# Nanobody mutations at the surface of a cro-like protein

The surface covered by this binder, on a putative cro-like protein from Lactobacillaceae, is formed by short helices and their adjoining loops. Aromatic and aliphatic side chains lie there alongside charged ones. The binder is a nanobody (VHH) that meets them with its three CDR loops and part of its framework.

Target sequence: MKKEINLALIRERRLKRGFSNEDMAKSLGLASSDKYFRREHGIYKFQASELPALSKKLGIPLEKFFI

Starting nanobody: QVQLVESGGGLVQAGDSLRLSCAASGRTSSDYVMGWFRQALGKEREFVAVIERISGKTYYTDSVKGRFTISRDNAKNTVYLQMNSLKPEDTAVYYCARKDLPPPSGGVPYNEPWYWGQGTQVTVSS

Predicted complex (target, then binder):
């Protein structure tokens, strides 16, 4: 069974820390803010390689990303 | 339940313009993203454009930037897609979509679903 990433938690923490979609895209090595937007809203999936940077940027342990 | 009703599709010539509308009804939400995806015959549904209700920020797929403009009328819970300089490759069923953005709670983590309309056909002939 495939675990689902908690996108609401990611959005809540990003807003709490005051980061823009552009800030997040830069941290994950994404070309533009809309690439990050698509991930945060489930249009695209976060890649496994992006999760460590996401964890560091938001201060969320990797295991806490999953529902 | 959220109900999304699209209108404005049709058959046009390359270079023409069309304006799609999507009205939302049913469950209210203080904030959401709403916009358009499209699906061409034999292809996967792809993201086209969305707008966030409160901030008004817009996001577009690369192939439509500069040609398509999404806008909103928050009083009517309606979004519009102005499609200019249409090309045959824009031919698709266009689906309205909405995803609610709950206020920060620090509480129960869960993902809001995307709600979908039934679609409106846009056909662009050469």

All complexes described here are modeled, and the outcomes drawn from them are predictions, not measurements. Residues are numbered sequentially along each chain, not by an antibody scheme. Each design is built on and compared with the best one so far, called the reference.

## CDR1 and the CDR3 rim

The first design carries S30D, at a CDR1 serine with no consistent target contact. Predicted affinity is about the same, and the starting nanobody remains the reference. The aspartate also finds no partner. Binder D31 gains a salt bridge to target R11 and binder E52 settles against target F37, without evident benefit.

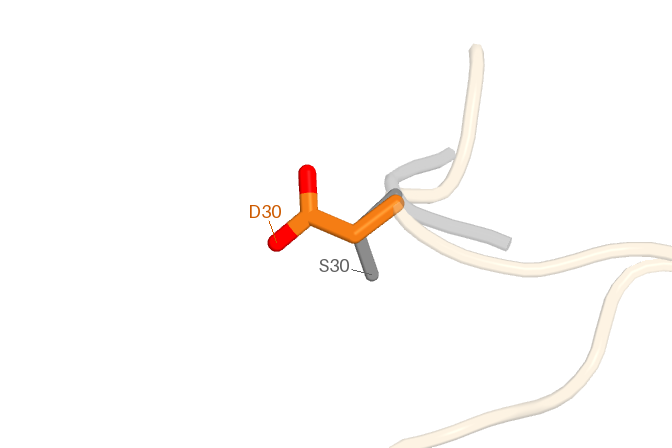
S30D, with the old side chain in gray and the new in orange; target residues, blue in the close-ups, are too distant to appear here. Throughout, dashed lines are the polar contacts of just the one model drawn; the text follows the consensus of the predictions, so the two can differ.

Y110R replaces a CDR3 tyrosine that grazes target N6, A8 and I67. The design ranks better and becomes the reference. The arginine only brushes A8, but neighboring binder P109 now rests against target E12. The benefit may therefore come from how the loop sits.

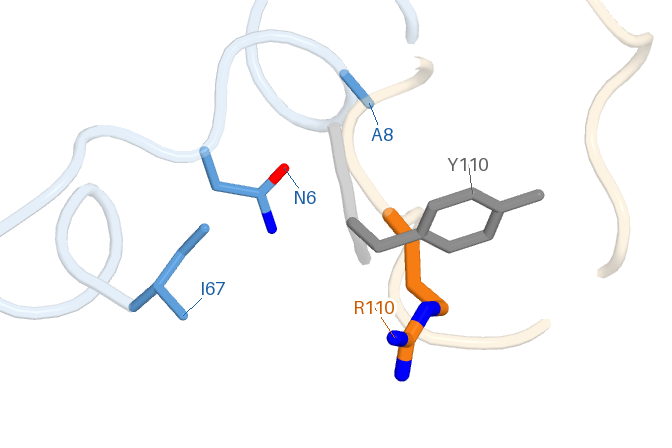
Y110R beside target N6, A8 and I67.

V33S and V108S come together: the CDR1 valine lies against target F37, and the CDR3 valine lightly touches target N6. The predicted effect is negative. Binder S33 hydrogen-bonds to target H41, binder K99 loses its bond to that histidine, and S108 has no lasting contact. Lost nonpolar packing is a plausible cause, although the two mutations cannot be separated.

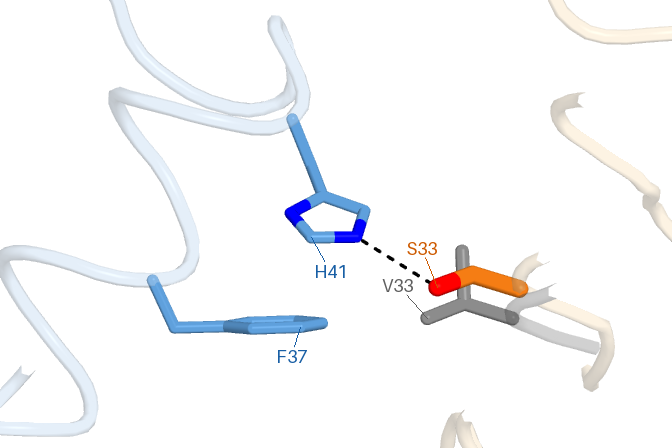
V33S with target F37 and H41.

R110K exchanges the arginine that brushes target A8 for another cation. The ranking is essentially unchanged, so R110 stays. Lysine makes the same glancing contact, which suggests that this position has no particular need for arginine's guanidinium group.

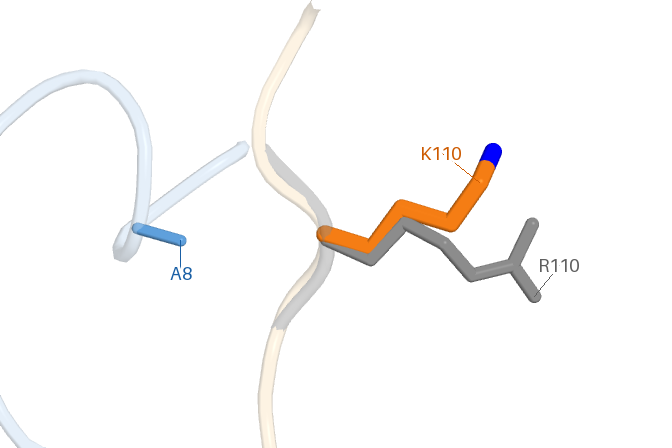
R110K next to target A8.

## CDR2 and the CDR3 contacts with the target backbone

Y59H is paired with N111L. In CDR2, Y59 hydrogen-bonds to target N21 and lies over D34 and F37. In CDR3, N111 bonds to the backbone of target I5, L7 and A8 and packs against N6 and L7. This design ranks far worse. H59 keeps contact with target F37 and bonds to D34, while L111 merely skims target L7 and A8. A leucine side chain cannot form an amide's hydrogen bonds, a likely source of the loss, though neither mutation is tested alone.

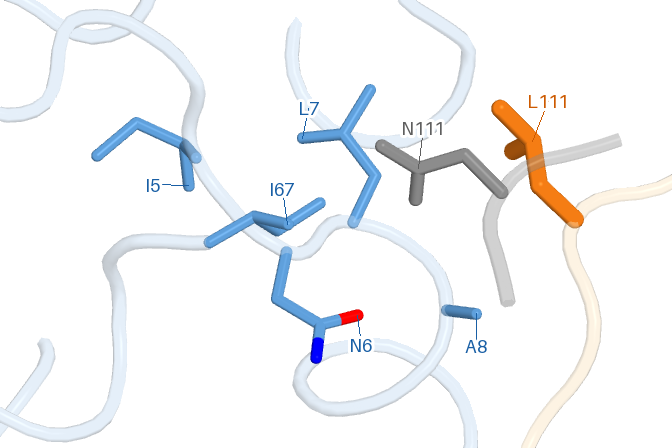
N111L among target I5, N6, L7, A8 and I67.

W114L removes a CDR3 tryptophan that hydrogen-bonds to the backbone of target H41 and leans on I43. Predicted affinity is far lower. The leucine makes no sustained target contact, and new packing of binder L101 against target H41 does not compensate. The site appears to need the indole's reach, its hydrogen-bonding NH, or both.

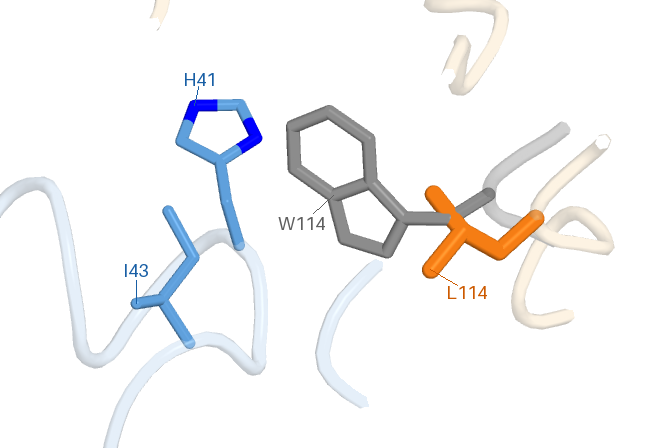
W114L with target H41 and I43.

P109F alters a CDR3 proline that sits against target A8, L9 and E12 and bonds through its backbone to N6. The design ranks worse. Phenylalanine keeps all these partners, and binder L101 adds contact with target H41, so the contacts do not explain the result. Proline's restricted backbone may help shape the loop.

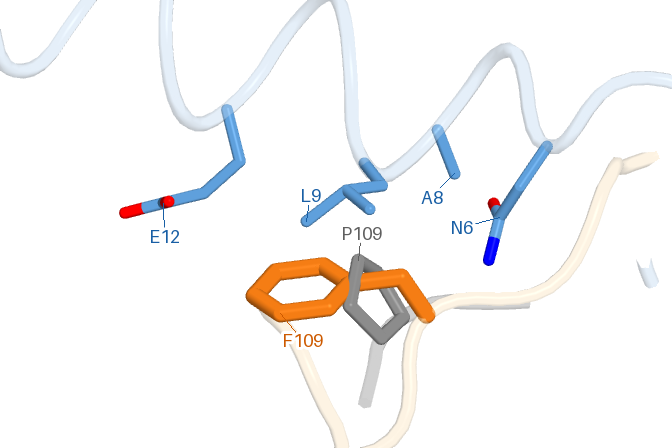
P109F against target N6, A8, L9 and E12.

## The loops around target R11 and H41

P102I and P104V replace CDR3 prolines that just reach target R11 and E12, respectively. Their joint predicted effect is negative, leaving Y110R as the reference's only mutation. Binder I102 has no regular contact, whereas V104 packs more fully against target E12. Greater loop flexibility could outweigh that gain, but either mutation might be responsible.

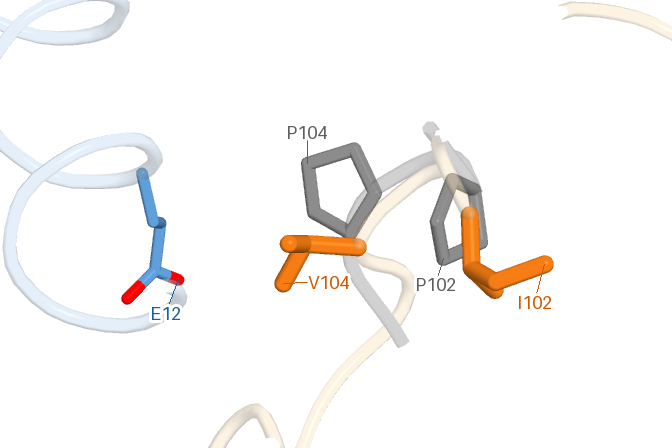
P102I and P104V near target E12.

The next design combines S29P, at a CDR1 position without a stable contact, and L101Y, at a CDR3 leucine resting on target R11. Predicted affinity is higher, and both mutations enter the reference. P29 stays unengaged, while Y101 spans target A8, R11 and H41 and hydrogen-bonds to the histidine. A broad ring with a polar tip seems well suited to this mixed surface. Elsewhere, binder D31 pairs with target R11, binder V33 meets target H41 and binder E52 meets target F37. Target D34 loses its contacts with binder Y59 and K65, along with a potentially repulsive approach by binder D62.

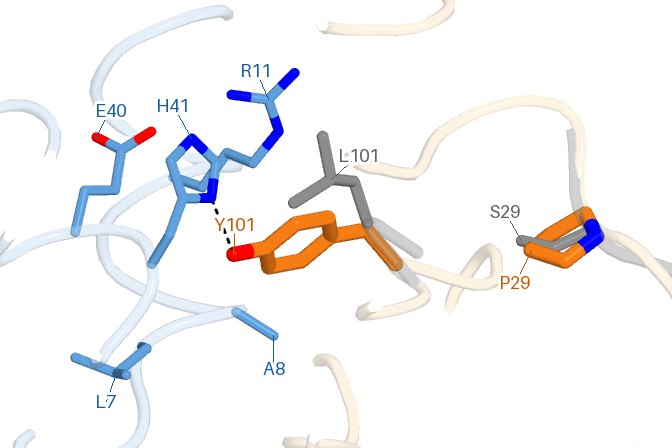
L101Y and S29P, with the earlier binder superposed on the new pose, and target L7, A8, R11, E40 and H41.

K99V and N111F both fall in CDR3. In the current reference, K99 lies against target L7 and H41, and N111 against target N6, L7 and I67. The design ranks far worse. It cannot be placed reliably on the target, so no new contacts can be assigned. Shortening one side chain while enlarging the other may spoil the loop's fit.

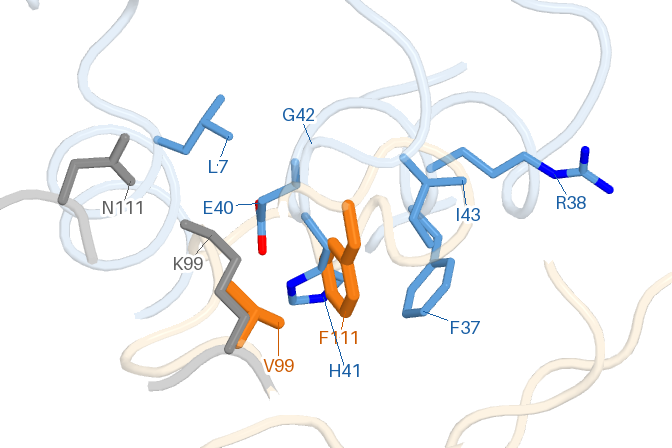
K99V and N111F, superposed on the reference pose, with target L7, F37, R38, E40, H41, G42 and I43.

Y101L restores leucine while keeping P29, removing the tyrosine that contacts target A8, R11 and H41. Predicted affinity is lower. The leucine reaches only R11, and binder D31 and E52 both lose salt bridges to that arginine. Because this reversal isolates position 101, it supports tyrosine as a source of the earlier gain, perhaps partly by organizing its neighbors.

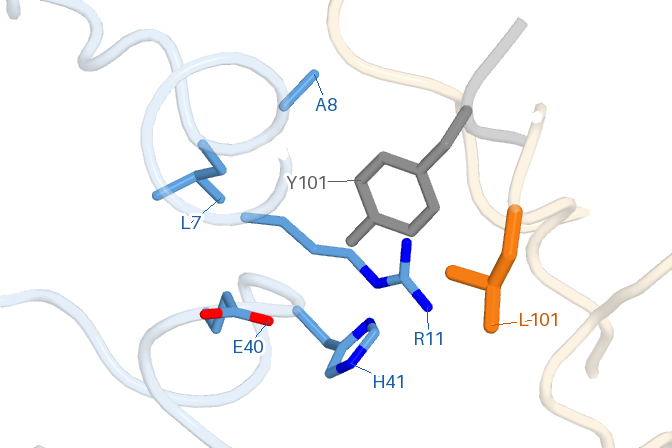
Y101L with target L7, A8, R11, E40 and H41.

D31L replaces the CDR1 aspartate that forms a salt bridge with target R11. The predicted effect is strongly negative. Leucine finds no steady partner, binder E52 loses a hydrogen bond to target H41, and binder K99 and N111 lose contact with target L7 and I67, respectively. The charge pair probably helps hold this pose, although its appearance in the S30D design brought no gain.

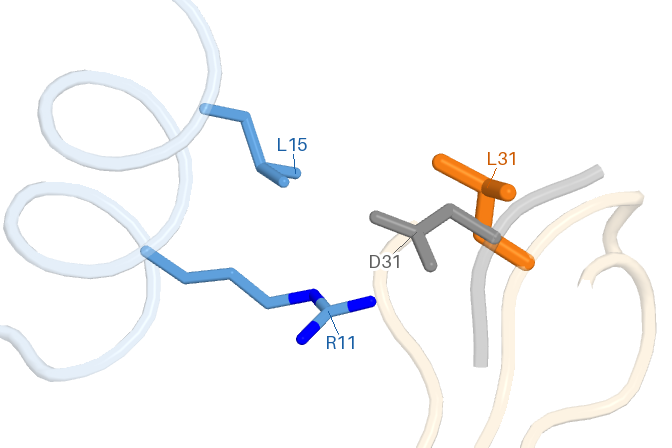
D31L beside target R11 and L15.

## CDR2 and the surface from target D34 to H41

V50D puts a carboxylate where a CDR2 valine rests against target F37. The design ranks far worse. Its modeled placement is too uncertain for contacts to be read. A likely reason is the cost of stripping water from a charge and placing it against a nonpolar ring.

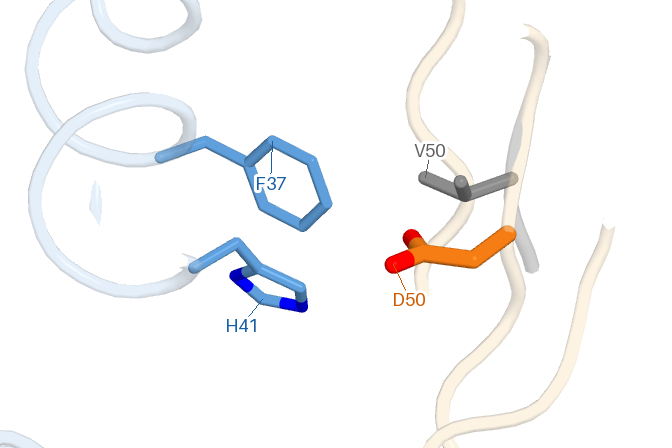
V50D with target F37 and H41.

Y59I and P109E change the tyrosine that contacts target N21 and F37 and the proline that contacts target N6, A8, L9 and E12. Predicted affinity is much lower. Binder I59 packs against target D34, F37 and R38, and binder K57 gains a salt bridge to D34. Binder E109, however, loses the backbone bond and only grazes target N6 and I67. Given the P109F result, losing proline is a reasonable suspect, but the isoleucine may contribute.

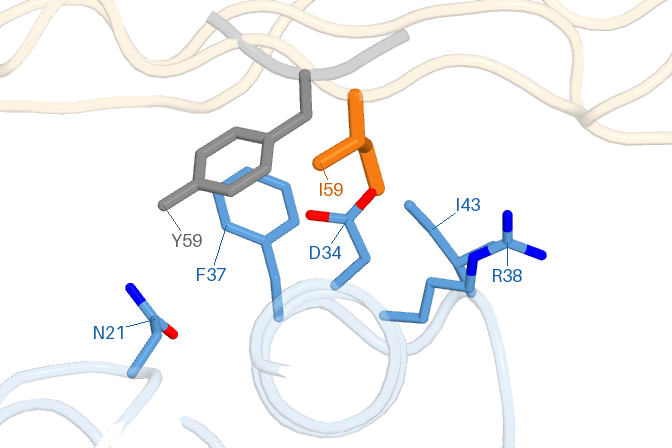
Y59I among target N21, D34, F37, R38 and I43.

Y59V changes only that tyrosine, which bonds to target N21 and covers F37. The predicted effect is positive, and this design becomes the reference. Valine fits against target D34 and F37, and binder K57 forms a salt bridge with D34. Binder V50 and E52 gain packing against target I43 and H41, while binder V33, F37 and F47 give up contacts with target F37, I43 and R38, respectively. The smaller side chain may let CDR2 settle more favorably. The bond to target N21 appears dispensable, hinting that the accompanying mutations hurt the Y59H and Y59I designs.

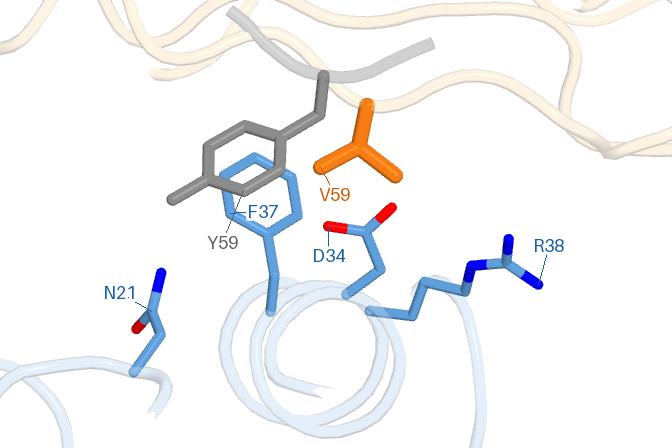
Y59V with target N21, D34, F37 and R38.

R53W, at a CDR2 position with no persistent contact, is combined with Y101L. Here Y101 packs against target A8, R11 and H41 and hydrogen-bonds to H41 and the E40 backbone. The design ranks worse. W53 remains unengaged, and L101 touches target R11 and H41 without those bonds. The salt bridge from binder D31 to target R11 disappears again. This resembles Y101L alone, leaving the effect of R53W unresolved.

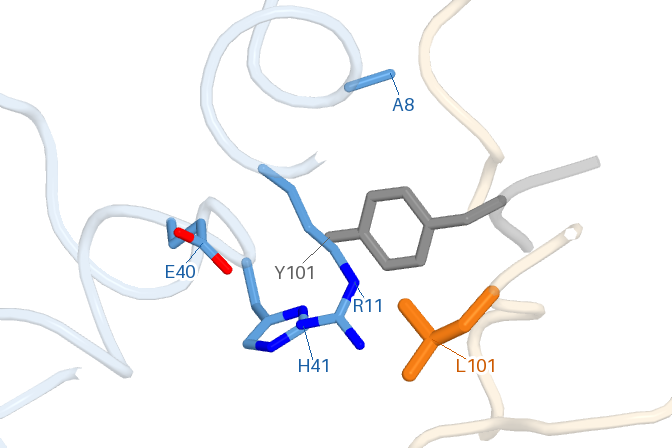
Y101L beside target A8, R11, E40 and H41.

## The interface as a whole

The best design carries S29P, Y59V, L101Y and Y110R. It ranks far better than the starting nanobody, and its interface is predicted with confidence.

Final sequence: QVQLVESGGGLVQAGDSLRLSCAASGRTPSDYVMGWFRQALGKEREFVAVIERISGKTVYTDSVKGRFTISRDNAKNTVYLQMNSLKPEDTAVYYCARKDYPPPSGGVPRNEPWYWGQGTQVTVSS

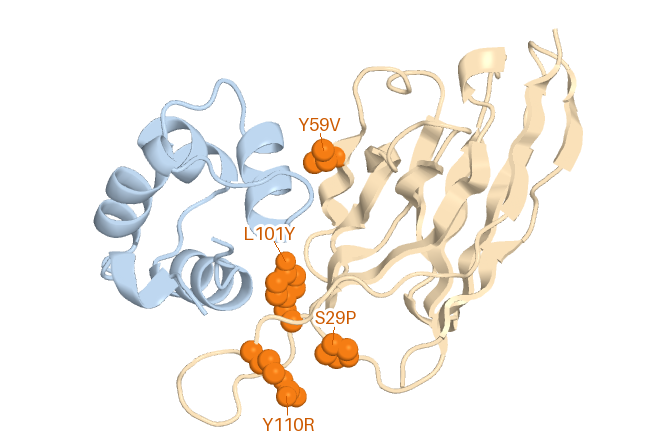
The final complex, with the target in pale blue, the binder in pale orange and the side chains that differ from the start as orange spheres.

The predictions favor a binder that covers target F37, H41 and I43 and offers opposite charges to target R11 and D34. Compact nonpolar side chains suit binder positions 50 and 59, and probably 33. Large aromatics that can hydrogen-bond, binder Y101 and W114, are preferred over leucine around target H41. Binder D31 and E52 pair with target R11, and binder K57 with target D34, although of these only D31 is tested directly.

Along target I5 to E12, the predictions favor proline at binder position 109 and arginine or lysine at 110. Paired mutations also argue, less firmly, for keeping binder K99, P102, P104 and the small amide of N111, which bonds to the target backbone. Binder P29 is carried along without evidence of its own benefit. The changes to avoid are an acid at binder position 50, loss of the acid at 31, shrinking 101 or 114 to leucine and, probably, a bulky nonpolar residue at 111.